# Side-chain swaps in a minibinder against a Fur family regulator

The starting design is a 90-residue minibinder that rests its third and fourth helices against a Fur family transcriptional regulator from Alphaproteobacteria.

Target: MKQVGFAQHDHDACIARAMASAEAYCADNQLRFTPARRRVLEILLEEHRALGAYEVLERLKQEGRGSQPPVAYRCLDFLVTHGFVHRIERLNAFIACLQPHANHFPAFLICRVCDSVAETTSSPSKGLLGSAAKAAGFVIEQTVVEAVGICPDCRDSGVPS

Starting design: QPFSFEEFEELFEKLYRRAGRNGSPEEIRLLRRFYRLWERNPDYNEYIFDILESFKNGDISRKEFEFFARDLEAYVERRRRRRRRRRRRQ

Structure prediction before any mutation:
Amino acid sequence: MKQVGFAQHDHDACIARAMASAEAYCADNQLRFTPARRRVLEILLEEHRALGAYEVLERLKQEGRGSQPPVAYRCLDFLVTHGFVHRIERLNAFIACLQPHANHFPAFLICRVCDSVAETTSSPSKGLLGSAAKAAGFVIEQTVVEAVGICPDCRDSGVPS
Amino acid sequence: QPFSFEEFEELFEKLYRRAGRNGSPEEIRLLRRFYRLWERNPDYNEYIFDILESFKNGDISRKEFEFFARDLEAYVERRRRRRRRRRRRQ
């Protein structure tokens, strides 16, 4: 069962499984999963918050992997295009999907104070969107939901609105 | 730093001249935006240089050039907000 929460926890095994799944998906779909693309996905999986392109670049630089912004952006574009990563438009930032390709209906709960993100699954067929789609004869194949709020840690610290 | 102040000024000047020859006020506006980022954010000068050089060489489009400026501005603002939040907690 997938955990929904904002707290960071040790899940190196989780990351290893996500990386192995990404490798298998790329092999099955004849996609080049280059070392740069691997490392960018790993960086995003290691964080429980959305990272901008420049945060990814700073991490790569710290590791001695120096990368130019256009190159990093093209890695991120690859990862978004193939469903490994979601771009959060309001933050100009990226989050790795926990179950890419298996979760067609991800929902991201975003803390506006610390940028922490929790991923869960929505149920689009059962709400107002689902009813409107059915009335229009539209089959929903995928949705992505972004919800903004304040995480428990930031609420408990008394963060001003 | 991999470059000098003079190298930066030469790169900006070359791009300003090209934008003028092309009659592109949007490129001039974007170049001024990057110039301000460079002036105000010396810690990111390597990234700014790489973006400008890529644009000069035709490796990125004008649309990509604008996105990189906007994203850097957003990143700098998020770091300011985090610093302000840490000061209030102390």

The binder's Tyr47, Ile51, Phe68, Leu72 and Tyr75 cover a largely nonpolar target surface formed by Tyr54, Leu57, Pro69, Pro70 and Tyr73. Salt bridges flank this patch, including those from the binder's Glu46, Glu64 and Arg78 to the target's Lys61, Arg74 and Glu55, respectively.

All structures and binding outcomes here are computed, not measured. Each step modifies the template, the best design up to that point, and is compared with it.

## Leucine in place of Glu39

With leucine in place of Glu39, the design is predicted to bind more tightly and becomes the template. Neither side chain makes a lasting target contact from this position in helix 2. Elsewhere, the binder's Tyr44, Glu64 and Phe67 gain contacts with the target's Tyr54, Tyr73 and Ala53, while its Tyr47 releases the target's Glu58. Any benefit is presumably indirect.

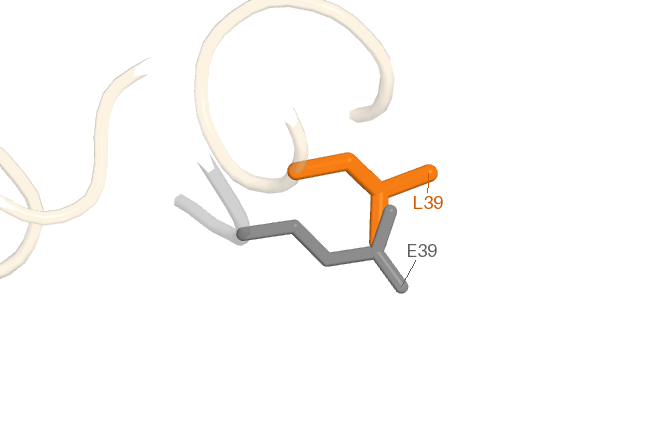
Leucine in place of Glu39, with the old side chain gray and the new one orange; target residues, blue in close-ups, are too distant to appear. The close-ups each come from a single predicted structure, whose polar contacts are dashed; the text counts only contacts that most of the models share.

## Tyrosine in place of Arg78

Predicted binding is far weaker with tyrosine in place of Arg78. From helix 4, the arginine forms a salt bridge with the target's Glu55, hydrogen-bonds to its Leu91 backbone and lies against its Asp115. The variant yields no reliable pose, possibly because a bulky, neutral ring suits this polar site poorly.

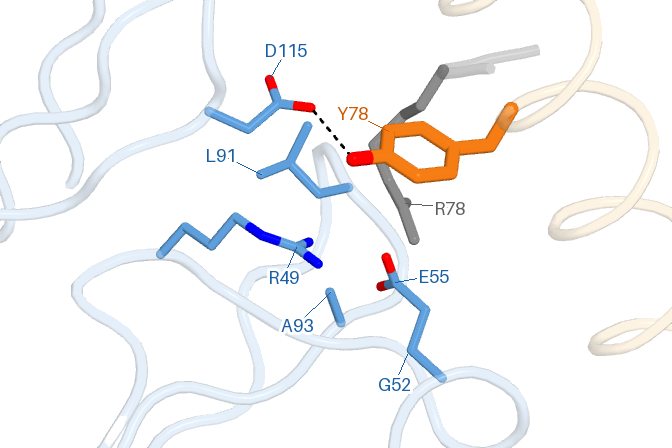
Tyrosine in place of Arg78, near the target's Glu55, Leu91 and Asp115.

## Glutamate in place of Arg78

Glutamate in place of Arg78 lowers predicted affinity. The new side chain holds no persistent target contact, and the binder shifts, giving up the contacts that its Tyr44, Glu64 and Phe67 had gained. A carboxylate cannot donate arginine's hydrogen bond and is probably repelled by the target's Glu55 and Asp115.

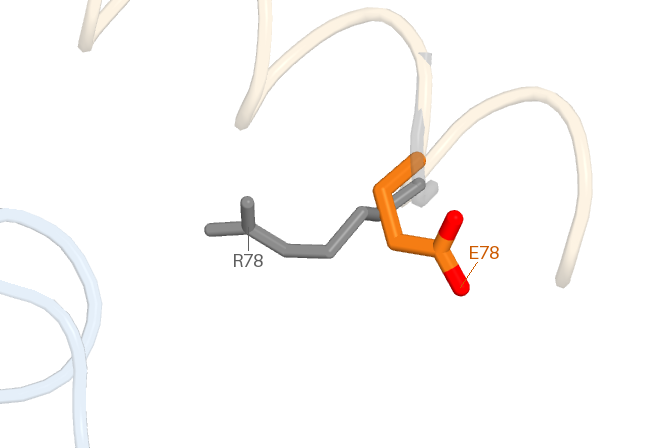
Glutamate in place of Arg78, with the old binder overlaid on the new pose and no target residue near enough to draw.

## Alanine in place of Ile60

Alanine in place of Ile60 gives a better predicted binder, which becomes the template. In the loop between helices 3 and 4, isoleucine rests on the target's Pro70, whereas alanine only grazes Pro70 and Arg74. The binder's Phe68 now reaches that proline, suggesting that the smaller residue lets the ring settle closer.

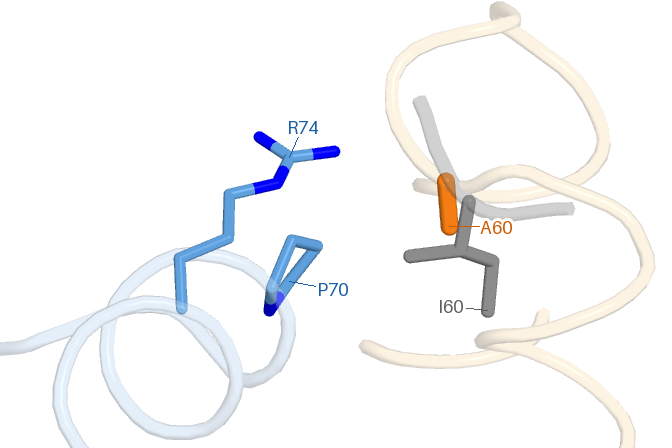
Alanine in place of Ile60, beside the target's Pro70 and Arg74.

## Glutamate in place of Phe67

The design with glutamate in place of Phe67 is predicted to bind much more weakly. The helix 4 phenylalanine nestles among the target's Ala53, Tyr73, Arg87 and Phe94. Glutamate keeps the Tyr73 contact and forms a salt bridge with Arg87, but loses the others, and the pose moves. The ion pair apparently cannot replace the ring's broad nonpolar contact.

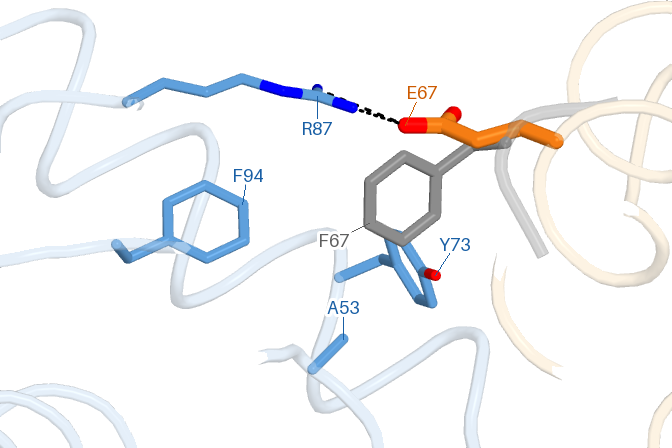
Glutamate in place of Phe67, among the target's Ala53, Tyr73, Arg87 and Phe94.

## Glutamine in place of Arg78

Glutamine in place of Arg78 is predicted to be deleterious. The bonds to the target's Glu55 and Leu91 backbone give way to glancing contact with its Arg49 and Asp115. Glutamine can donate hydrogen bonds, but likely lacks the reach and charge that this site favors.

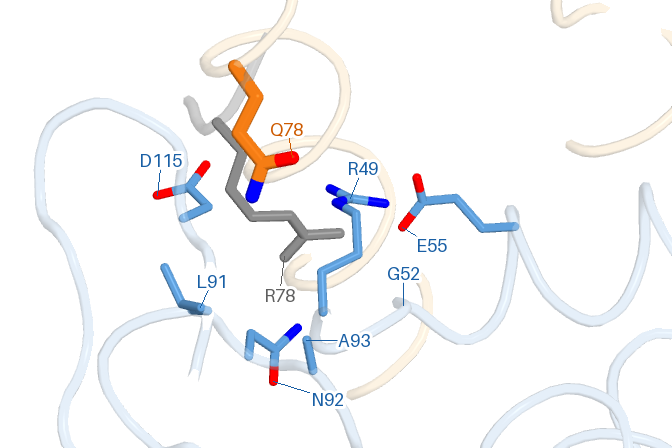
Glutamine in place of Arg78, near the target's Arg49, Glu55, Leu91 and Asp115.

## Arginine in place of Tyr47

Predicted affinity is much lower with arginine in place of Tyr47. This helix 3 tyrosine spans the target's Tyr54, Leu57 and Pro69. Arginine retains only Tyr54 of these and adds a salt bridge to Glu58, while the binder's Tyr44 and Tyr75 both lose the target's Tyr54. The ring seems to hold together a cluster that a flexible, charged chain cannot.

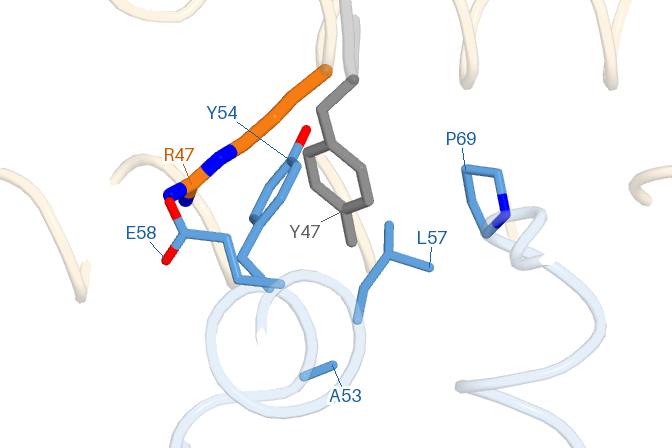
Arginine in place of Tyr47, facing the target's Tyr54, Leu57, Glu58 and Pro69.

## Methionine in place of Tyr47 and isoleucine in place of Arg85

Methionine in place of Tyr47, together with isoleucine in place of Arg85, makes a far poorer predicted binder. No dependable pose emerges. The swaps remove both the ring over the target's Tyr54, Leu57 and Pro69 and a helix 4 hydrogen bond to its Val113 backbone. Either loss could matter, and their effects cannot be separated.

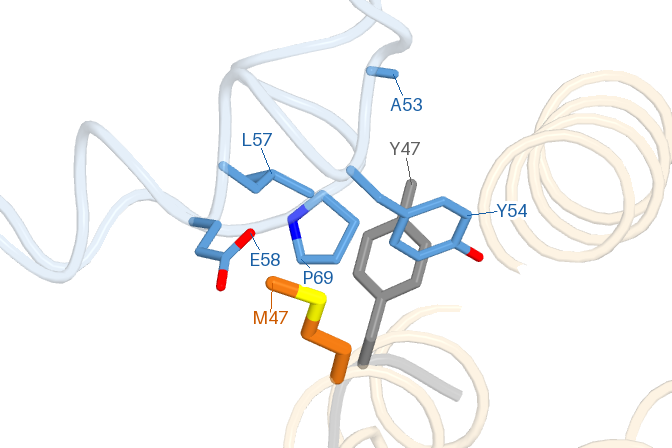
Methionine in place of Tyr47, with the target's Tyr54, Leu57 and Pro69.

## Alanine in place of Tyr44 and lysine in place of Arg78

With alanine in place of Tyr44 and lysine in place of Arg78, predicted binding is weaker. Alanine, in helix 3, scarcely reaches the target's Tyr54, which the tyrosine lay against. Lysine forms salt bridges with the target's Glu55 and Asp115, but misses its Leu91 backbone and approaches its like-charged Arg49. Charge alone may not reproduce arginine's role, although the alanine could also account for the decline.

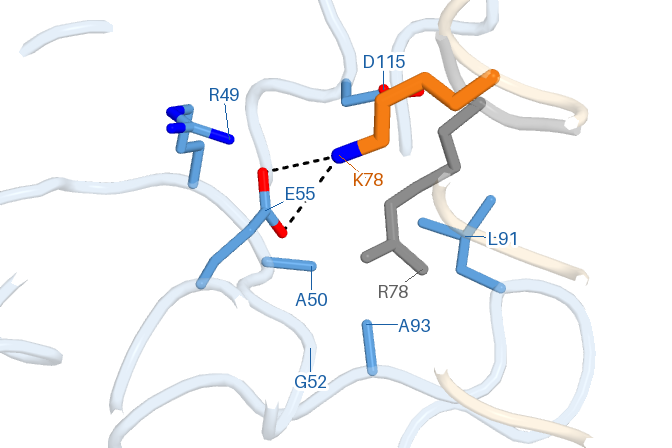
Lysine in place of Arg78, near the target's Arg49, Glu55, Leu91 and Asp115.

## Leucine in place of Tyr44 and asparagine in place of Ser54

Leucine in place of Tyr44, combined with asparagine in place of Ser54, raises predicted affinity, and both helix 3 swaps enter the template. Leucine preserves the contact with the target's Tyr54. Asparagine stays against the target's Pro70, as serine did, and its longer amide side chain adds a hydrogen bond to Gln68. The binder's Arg85 also picks up the target's Cys114. Neither swap can be credited alone.

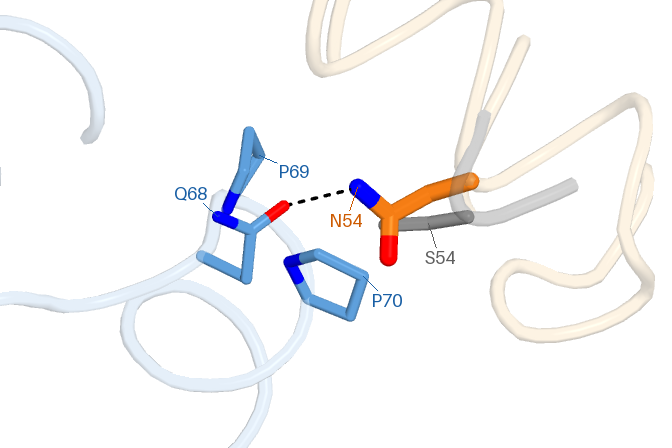
Asparagine in place of Ser54, beside the target's Gln68, Pro69 and Pro70.

## Serine in place of Ala74

Serine in place of Ala74 is predicted to be neutral, so the template stands. The helix 4 alanine sits against the target's Asn92, while serine merely brushes Leu91 and Asn92. The added hydroxyl finds no steady hydrogen-bond partner on the target, which may explain why it brings no gain.

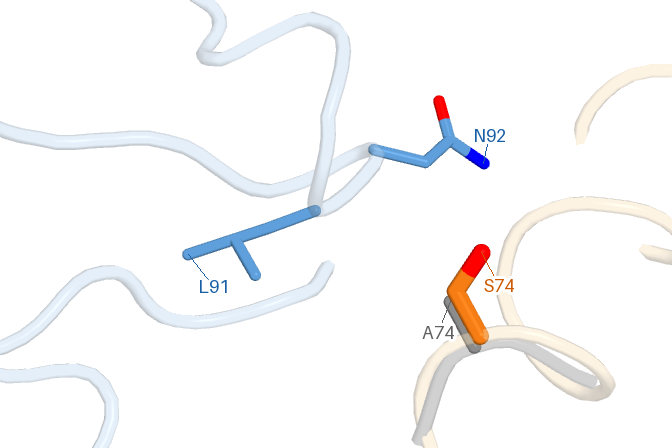
Serine in place of Ala74, next to the target's Leu91 and Asn92.

## Arginine in place of Lys56

Predicted binding is essentially unchanged with arginine in place of Lys56, and the swap is not kept. Neither residue engages the target consistently from this helix 3 position, and the positive charge is conserved.

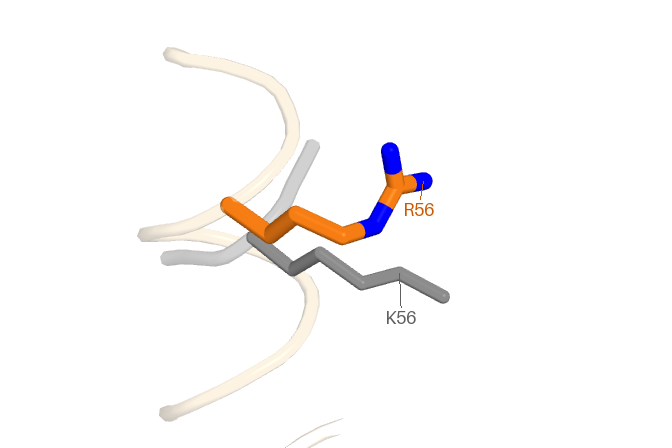
Arginine in place of Lys56, with no target residue close enough to show.

## Valine in place of Lys63

Valine in place of Lys63 leaves predicted affinity about level, and the template retains lysine. A faint contact from helix 4 to the target's Tyr73 disappears, as does the salt bridge between the binder's Glu46 and the target's Lys61. Both appear to contribute little.

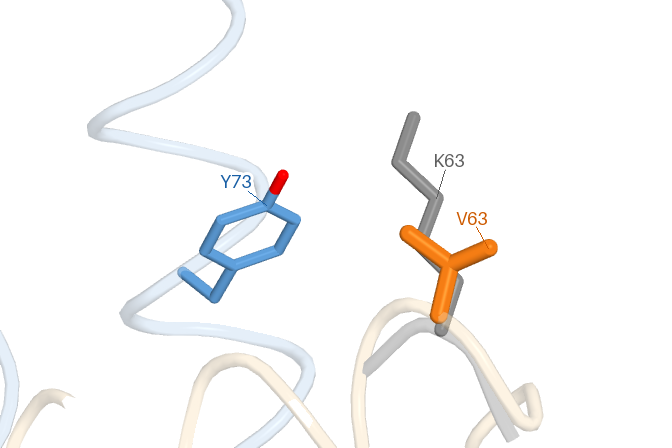
Valine in place of Lys63, near the target's Tyr73.

## Leucine in place of Asp71

Leucine in place of Asp71 is predicted to be strongly deleterious. The helix 4 aspartate tucks against the target's Gly52 and Ala53 and hydrogen-bonds to the backbone of Ala53 and Tyr54. Leucine has a similar shape but cannot accept hydrogen bonds, and the variant has no trustworthy pose. These backbone bonds probably help fix the binder's position.

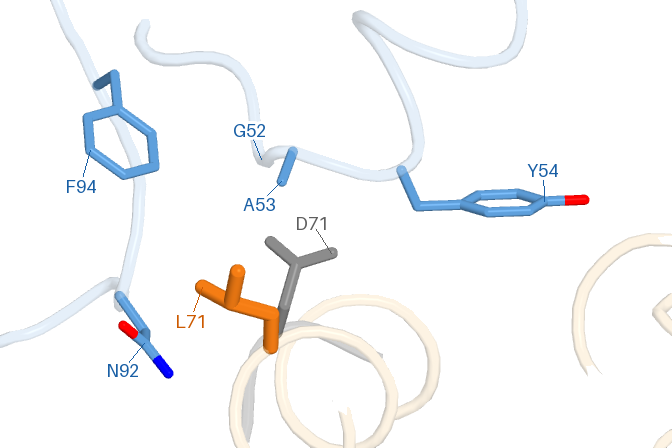
Leucine in place of Asp71, beside the target's Gly52, Ala53 and Tyr54.

## Proline in place of Arg78

With proline in place of Arg78, the design is predicted to bind far more weakly. The position loses its hold on the target's Glu55 and Leu91, and the binder's Asp71 slips off the target's Gly52. Besides removing the charged group, proline lacks a backbone amide hydrogen and may distort helix 4.

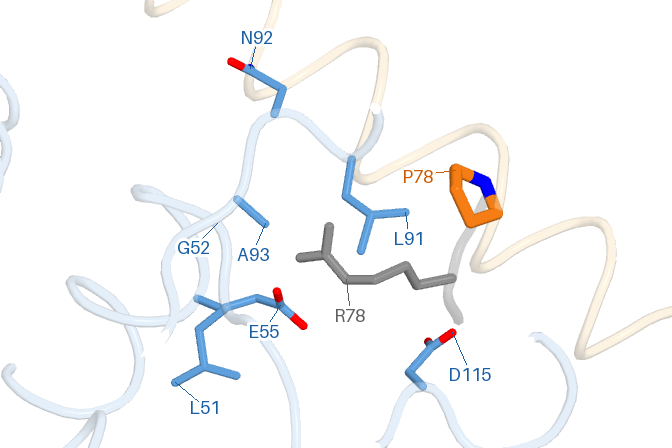
Proline in place of Arg78, near the target's Gly52, Glu55 and Leu91.

## Serine in place of Asp50 and glutamine in place of Ile51

Serine in place of Asp50, with glutamine in place of Ile51, gives a comparable predicted binder and is not carried forward. Both original helix 3 residues lean on the target's Pro69; glutamine still does, but serine only skims it. The binder's Phe68 trades the target's Pro70 for Ala53, its Tyr47 leaves Pro69, and its Asn54 loses the hydrogen bond to Gln68. This edge of the interface seems tolerant of rearrangement.

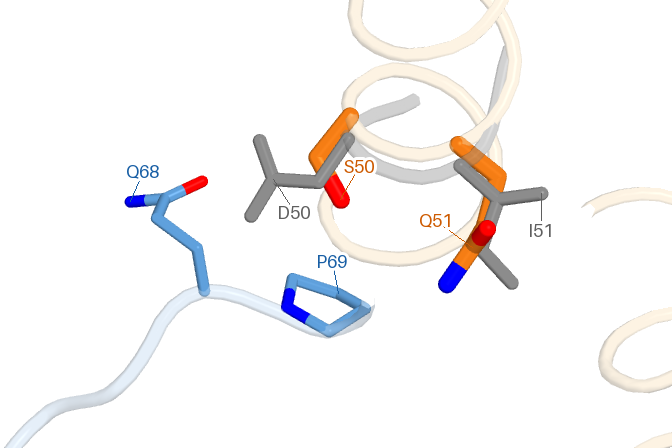
Serine in place of Asp50 and glutamine in place of Ile51, beside the target's Gln68 and Pro69.

## The final design

The best design carries leucine in place of both Glu39 and Tyr44, asparagine in place of Ser54 and alanine in place of Ile60. It is predicted to bind far more tightly than the starting design, through a confidently modelled interface.

Final design: QPFSFEEFEELFEKLYRRAGRNGSPEEIRLLRRFYRLWLRNPDLNEYIFDILENFKNGDASRKEFEFFARDLEAYVERRRRRRRRRRRRQ

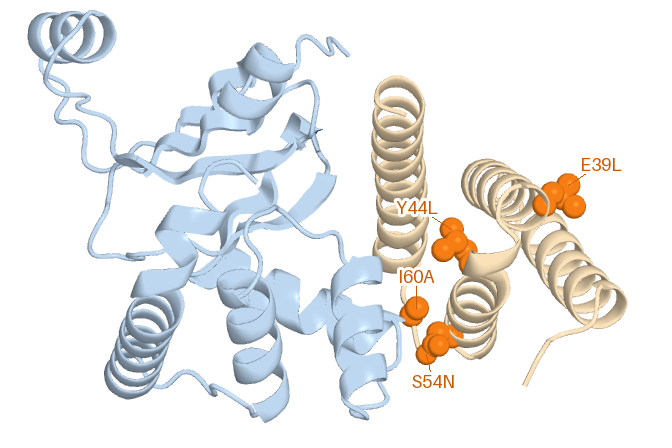
The final complex, with the target pale blue, the binder pale orange and side chains that differ from the start as orange spheres.

## What this target wants from a binder

The predictions favor aromatic side chains at binder positions 47 and 67, the first over the target's Tyr54, Leu57 and Pro69, the second among its Ala53, Tyr73, Arg87 and Phe94. They also favor two polar anchors: aspartate at binder position 71 for the target's Ala53 and Tyr54 backbone, and arginine at 78 for its Glu55 and Leu91 backbone.

Around this core, the modelled binder benefits from a small residue at 60, leucine at 39 away from the interface, and leucine at 44 paired with asparagine at 54. Its positions 50, 51, 56, 63 and 74 tolerate the swaps tried, without gain. The predictions argue against trading either aromatic ring for a charged side chain, even one that forms a salt bridge, against a nonpolar residue at 71, and against replacing Arg78.